Mutating a minibinder against a Corallococcus Knr4/Smi1-like protein

The target is a Knr4/Smi1-like domain-containing protein from Corallococcus.

Target sequence: MRIEEFRPALEKAASRIGMEIHFGPGATQEALDACEQRLGVTFPVSVRRFYAAHDGLRVEAPSLVIRPLEELVLAPGGRLPFADFDFQHTVAFAMGAVNAAGEWDLVNAETGFQVTLTMASFWSNKVFAWVMRQRRIWAEEHLAGARMQVFLGRRT

Starting binder sequence: MSKDNEELLKKLRKEFEKDFEEEFKALKAYLKSSGNPDKFVKRIIDLELDFEEVWEALKEVLLEP

Co-folded model of the target and the binder:
Amino acid sequence: MRIEEFRPALEKAASRIGMEIHFGPGATQEALDACEQRLGVTFPVSVRRFYAAHDGLRVEAPSLVIRPLEELVLAPGGRLPFADFDFQHTVAFAMGAVNAAGEWDLVNAETGFQVTLTMASFWSNKVFAWVMRQRRIWAEEHLAGARMQVFLGRRT
Amino acid sequence: MSKDNEELLKKLRKEFEKDFEEEFKALKAYLKSSGNPDKFVKRIIDLELDFEEVWEALKEVLLEP
Repeated sequence: MRIEEFRPALEKAASRIGMEIHFGPGATQEALDACEQRLGVTFPVSVRRFYAAHDGLRVEAPSLVIRPLEELVLAPGGRLPFADFDFQHTVAFAMGAVNAAGEWDLVNAETGFQVTLTMASFWSNKVFAWVMRQRRIWAEEHLAGARMQVFLGRRT
Repeated sequence: MSKDNEELLKKLRKEFEKDFEEEFKALKAYLKSSGNPDKFVKRIIDLELDFEEVWEALKEVLLEP
């Protein structure tokens, strides 16, 4: 799983900007099976690999919480909320269908808008952006939404 | 910056590009099934902005004097 490849880089980046990241221990296959049985679902391989690497993740201020398996609770509309971003964005697995990547869509838990279509992209585009933007760039430029180009630092 | 950080950045660039391509491939399949090209274009623009933002921020943090 890409999390094992990205964890050292994520921890190094967070350390440099003074942000604390707490990784849960890897879930056992028994814990994954028990969660599937409790929820009445079959996790795609991408979801199983994610939780087998780390059963949850917590980033302190600004908060990002990836819920551990024991805290997963079904929501209406075939959604399984699993990640909470400090700005009141909750990301869920959309369990109604497997997409072209063989994964569940990752969606806004309340609206169903697609966030990403792969777990790998969720890591590299959303989690990294949250850790890096909110700590150093986003917090300073957040109040100026129309200044996204300035916020990105490339202004091209 | 240190040689270790340069090697890490090269590895991460390859992995980020791979993740972008996987997401883009899935988006193309979604468009073909949905028939909504405007939604597809918006998602591609958003994906490119996220990729470039993360990459530039990562370079800034990992570059060591």

All structures and binding changes described here are computed predictions, not experimental observations.

1. Mutating the binder's leucine 12 to valine, arginine 13 to lysine and lysine 18 to glutamate is expected to weaken binding. All three lie in the first helix. Neither this candidate nor the starting design can be placed reliably on the target, so contacts offer no explanation.

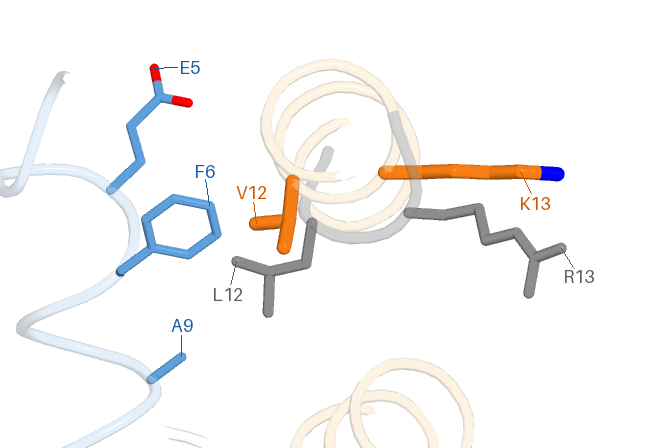
Leucine 12 to valine and arginine 13 to lysine near target Glu5, Phe6 and Ala9, with old side chains gray, new ones orange and target residues blue. Dashes in these pictures mark polar contacts in a single prediction; some don't hold up in repeat predictions, and the text doesn't count them.

2. Taken together, glutamate 15 to leucine, tyrosine 30 to leucine and glutamate 53 to tryptophan appear to disfavor binding in the model. Each helix trades a charge for a hydrophobic group, yet no credible binding mode emerges.

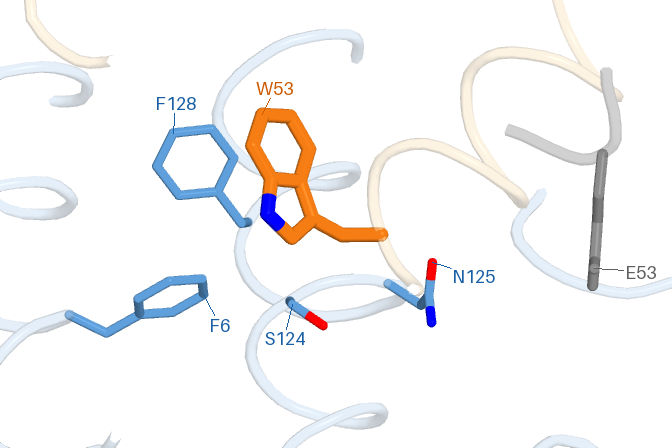
Glutamate 53 to tryptophan near target Phe6, Asn125 and Phe128, with the old binder overlaid on the new pose.

3. Carrying glutamate 22 to tyrosine, leucine 49 to phenylalanine and glutamate 56 to glutamine, the binder is predicted to be weaker than the starting design. An extra aromatic ring on each helix leaves its placement unresolved.

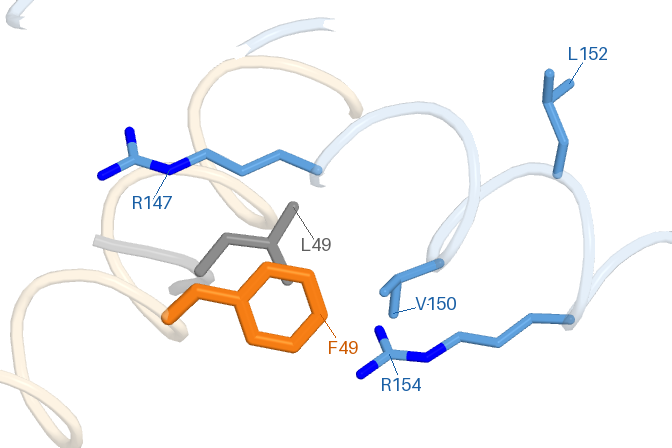
Leucine 49 to phenylalanine near target Arg147, Val150, Leu152 and Arg154.

4. For leucine 12 to aspartate, glutamate 23 to asparagine and leucine 62 to glutamine, the model reports impaired binding. Each helix loses a leucine to a polar residue, but there is no dependable interface to interpret. The starting design remains the best design so far.

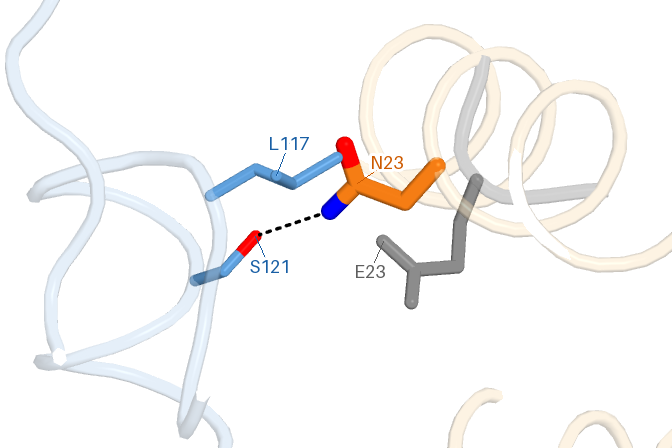
Glutamate 23 to asparagine near target Leu117 and Ser121, with the old binder overlaid on the new pose.

5. Changing leucine 31 to tyrosine and arginine 43 to lysine is expected to improve binding. The binder now adopts a defined position, with both helices reaching target Gln114. Binder Tyr31 hydrogen-bonds to it, which a leucine side chain cannot do, while Lys43 rests against it and bonds to its backbone. Either mutation may help anchor this target loop, and both are kept.

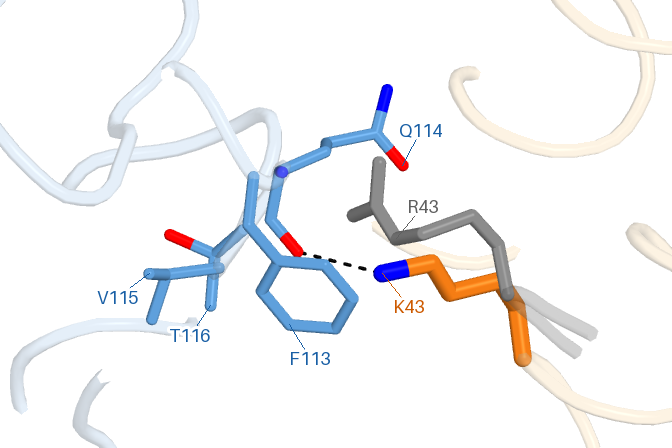
Arginine 43 to lysine near target Phe113, Gln114, Val115 and Thr116.

6. As a pair, asparagine 5 to histidine and isoleucine 45 to lysine appear to disfavor predicted binding strongly. The defined placement is lost. In the best design so far, Asn5 hydrogen-bonds to target Lys12, while Ile45 has no persistent partner on the target. Losing that bond or disturbing the second helix could be responsible.

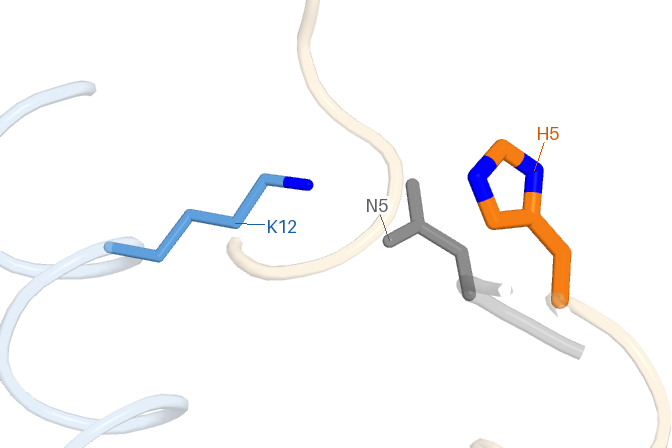
Asparagine 5 to histidine near target Lys12, with the candidate overlaid on the earlier pose.

7. With aspartate 46 to glutamate, leucine 49 to phenylalanine and aspartate 50 to proline, the binder is predicted to be weaker than the best design so far. It no longer docks convincingly. Binder Asp46 and Leu49 offer little contact, but Asp50 forms salt bridges with target Lys126 and Arg135. Proline removes that charge and tends to break helices, making it my main suspect.

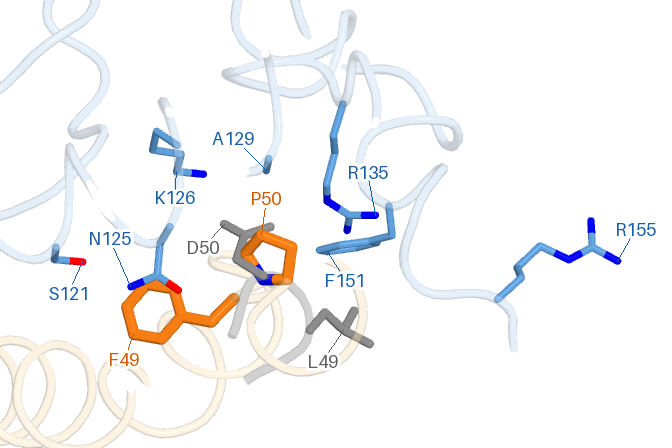
Aspartate 50 to proline and leucine 49 to phenylalanine near target Asn125, Lys126 and Arg135.

8. The calculation for leucine 12 to phenylalanine and phenylalanine 51 to methionine gives severely impaired binding. Beforehand, binder Leu12 nestles against target Phe6 and Ala9, and binder Phe51 grazes target Asn125; afterward, no placement is trustworthy. A ring may be too bulky at position 12, or the methionine may unsettle the binder's own packing.

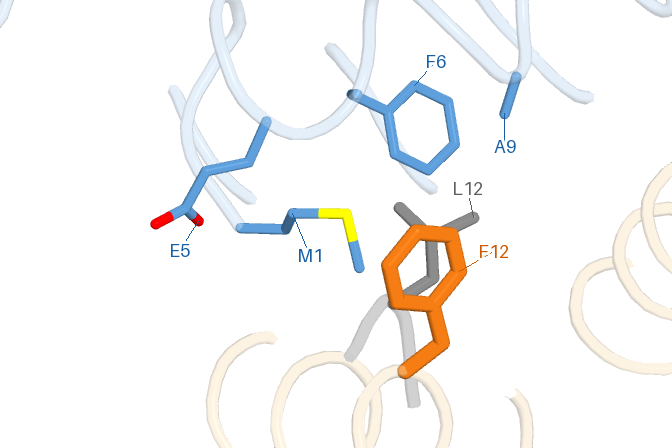
Leucine 12 to phenylalanine near target Met1, Glu5, Phe6 and Ala9.

9. Mutating lysine 32 to glutamate and alanine 57 to methionine is expected to strengthen binding. Loop position 32 has no lasting target contact either way. In the second helix, Ala57 reaches only target Met132 and Arg133, whereas the longer methionine also covers Phe128 and Ala129. Filling this hydrophobic patch plausibly helps, although the binder also shifts, gaining a hydrogen bond from its Glu23 to target Ser121 and losing contacts from its Phe16 and Asp19. Both mutations carry forward.

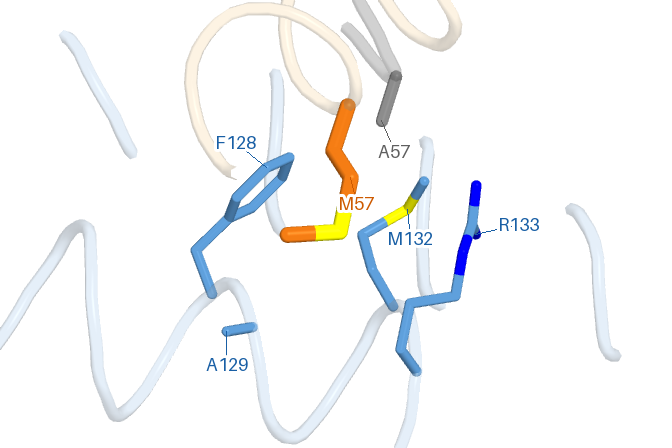
Alanine 57 to methionine near target Phe128, Ala129, Met132 and Arg133.

10. In combination, aspartate 50 to asparagine, methionine 57 to glutamine and glutamate 64 to threonine appear to disfavor modelled binding. Neutral Asn50 hydrogen-bonds to target Asn125 but gives up salt bridges with Arg135 and Arg147. Polar Gln57 retains only Met132 of the target patch, and the backbone bond from binder position 64 moves from target Lys12 to Arg16. Lost charge pairing and packing are likely costs, though the whole binder moves too.

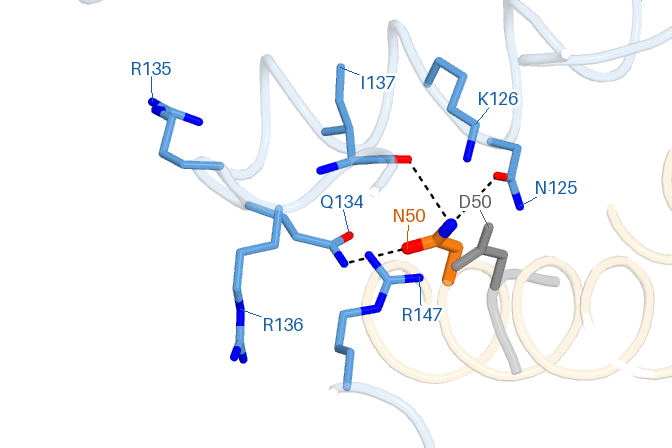
Aspartate 50 to asparagine near target Asn125, Lys126, Arg135 and Arg147.

11. Carrying leucine 49 to isoleucine and valine 54 to threonine, the binder is predicted to be stronger than the best design so far. Neither residue at 49 steadily engages the target. Binder Val54 lies against target Ser124, Asn125 and Phe128; threonine, similar in size but bearing a hydroxyl, keeps Ser124 and hydrogen-bonds to Asn125 and Arg135. That seems a closer match for a partly polar site. Both mutations are kept.

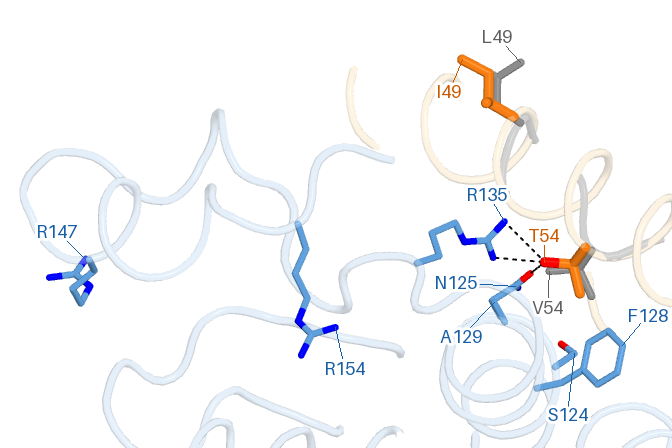
Valine 54 to threonine and leucine 49 to isoleucine near target Ser124, Asn125, Arg135 and Arg147.

12. For glutamate 15 to methionine and leucine 62 to tyrosine, the model returns essentially unaltered binding. Glancing contacts become fuller ones, with binder Met15 against target Met1 and Glu5, and binder Tyr62 against target Ala9 and Lys12. However, the binder's Val61 and Glu64 lose contacts with those last two residues, perhaps cancelling the gain. Neither mutation is retained.

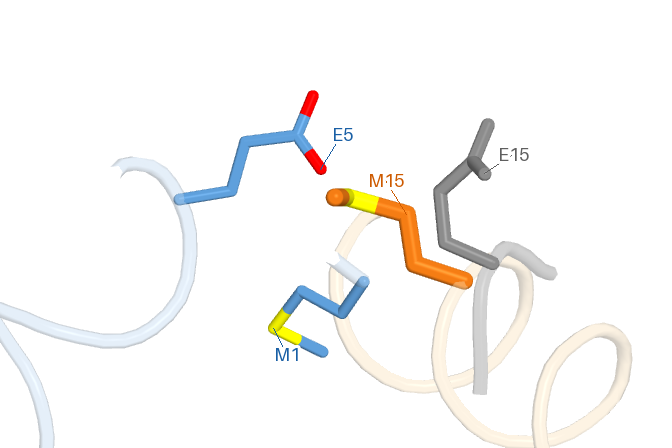
Glutamate 15 to methionine near target Met1 and Glu5.

13. Changing aspartate 19 to glutamate and glutamate 23 to aspartate is expected to weaken binding. These first-helix mutations preserve charge but alter reach. Binder Glu19 adds bonds to target Ser121 and Ser124. The shorter Asp23 bonds to target Thr118 and Ser121, but loses glutamate's packing and its bonds to the backbone of Leu117 and Thr118. I infer that reaching this loop backbone matters more than the gains at 19.

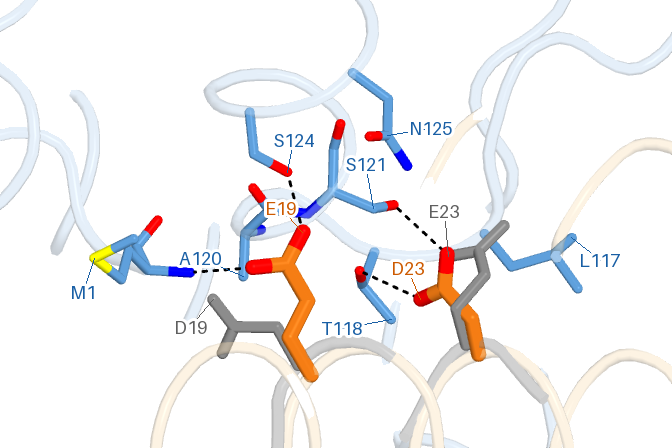
Glutamate 23 to aspartate and aspartate 19 to glutamate near target Met1, Leu117, Thr118 and Ser121.

14. Taken together, methionine 57 to lysine and leucine 58 to valine appear to disfavor computed binding. Binder Met57 and Leu58 both contact target Phe128, with the leucine also reaching target Phe6, whereas their replacements meet only target Met132. The binder shifts, and its Asp50 and Glu53 lose contacts with target Arg135. A charged residue and a shorter one probably cover this aromatic surface poorly.

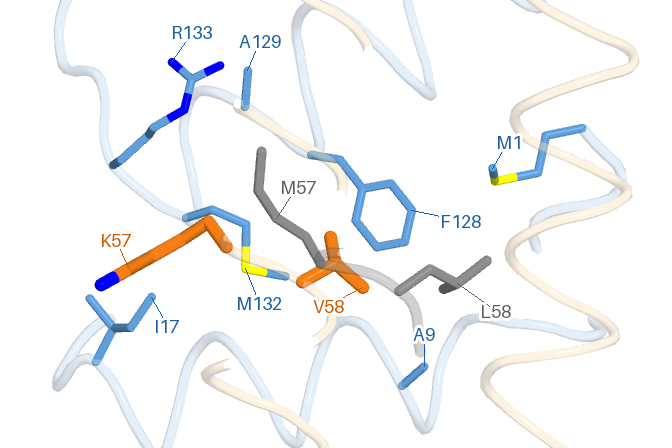
Methionine 57 to lysine and leucine 58 to valine near target Phe128, Ala129 and Met132.

15. With glutamate 22 to aspartate and threonine 54 to tyrosine, the binder is predicted to be far weaker than the best design so far. No reliable complex forms. Position 22, previously close to the like-charged target Glu103, stays acidic. The more drastic change is at 54, where a large ring probably cannot fit the space from which threonine bonds to target Asn125 and Arg135.

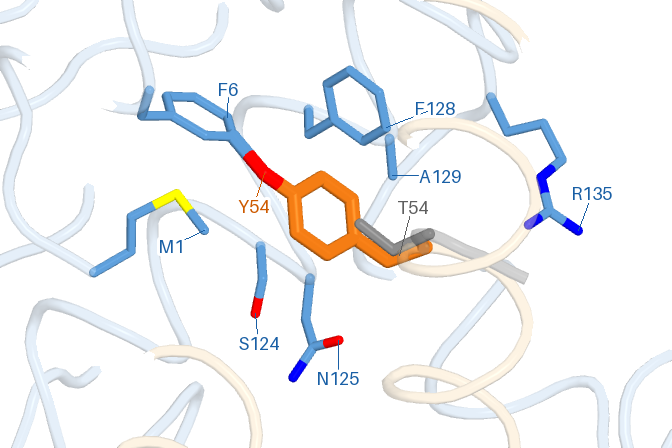
Threonine 54 to tyrosine near target Ser124, Asn125, Phe128 and Arg135.

16. The prediction for lysine 11 to tyrosine, alanine 26 to phenylalanine and methionine 57 to aspartate is greatly impaired binding. The docking again becomes uncertain. Binder Lys11 has no stable target contact to lose, but Ala26 sits against target Leu117, where phenylalanine may clash. Asp57 would also bring a charge onto the hydrophobic patch around target Phe128 and Met132.

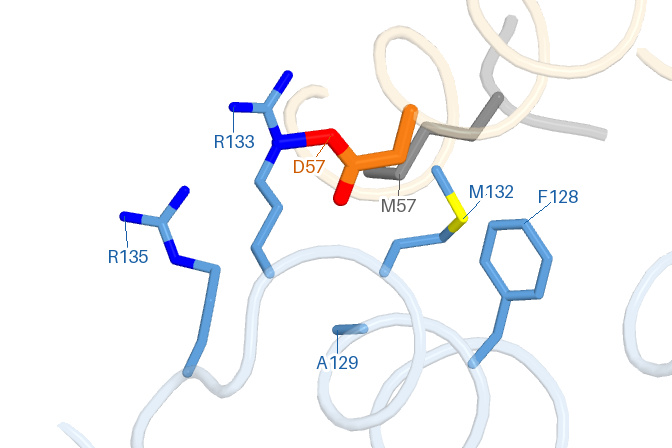
Methionine 57 to aspartate near target Phe128, Met132, Arg133 and Arg135.

17. Mutating tyrosine 30 to lysine and threonine 54 to isoleucine is expected to weaken binding. Binder Lys30 replaces tyrosine's marginal contacts with a salt bridge to target Asp105 and packing against Leu117. Binder Ile54 fits against target Ser124, Asn125, Phe128 and Ala129, but cannot make threonine's side-chain hydrogen bonds. Their loss seems to outweigh the new contacts, and the candidate is dropped.

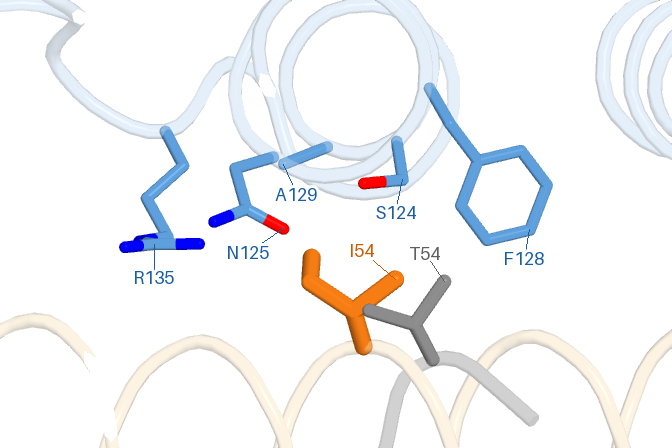
Threonine 54 to isoleucine near target Ser124, Asn125, Phe128 and Arg135.

18. As a set, tyrosine 30 to lysine, phenylalanine 51 to tyrosine and glutamate 52 to isoleucine appear to favor predicted binding. Lys30 again pairs with target Asp105, now with binder Thr54 intact. Where Phe51 only brushes target Asn125, tyrosine packs against it and Ser121, and hydrogen-bonds to the serine. Binder Ile52 meets target Arg154, whereas the glutamate has no consistent partner. Any of these could contribute, and all three are kept.

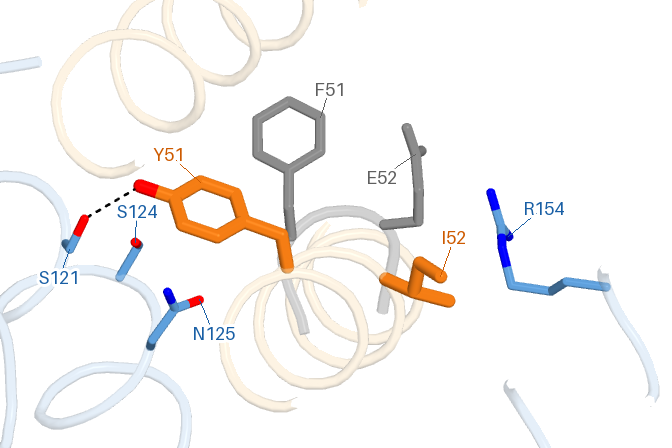
Phenylalanine 51 to tyrosine and glutamate 52 to isoleucine near target Ser121, Ser124, Asn125 and Arg154.

Candidate 18 is the best overall, adding its mutations to those of candidates 5, 9 and 11. It has a confidently modelled interface and is predicted to bind far better than the starting design.

Final binder sequence: MSKDNEELLKKLRKEFEKDFEEEFKALKAKYESSGNPDKFVKKIIDLEIDYIETWEMLKEVLLEP

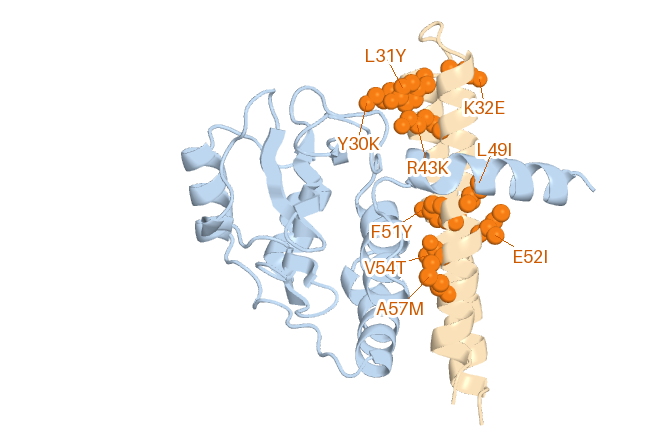
The final complex, with the target pale blue, the binder pale orange and side chains that differ from the start as orange spheres.

The predictions favor a binder whose second helix covers the target's hydrophobic surface around Phe6, Phe128 and Met132 with nonpolar side chains, here Met57, Leu58 and Val61. Next to these, they favor hydroxyl groups: a compact Thr54 for target Asn125 and Arg135, and Tyr51 for target Ser121. The binder's acidic Asp50, Glu53, Glu60 and Glu64 complement the target's basic Lys126, Arg135, Arg133 and Arg16.

On the first helix, the favored design has a full-length Glu23 to reach the backbone of target Leu117 and Thr118, a small Ala26 beside that loop, and a positive Lys30 opposite target Asp105. Binder Tyr31 and Lys43, the pair with which a defined interface first appears, both engage target Gln114.

The predictions argue against polar or charged residues at binder position 57, larger side chains at 26 or 54, shorter ones at 23 or 58, and removing the charge at 50. Because every candidate combines mutations, these individual preferences are inferences, best supported at positions 54 and 57, where several substitutions tell a consistent story.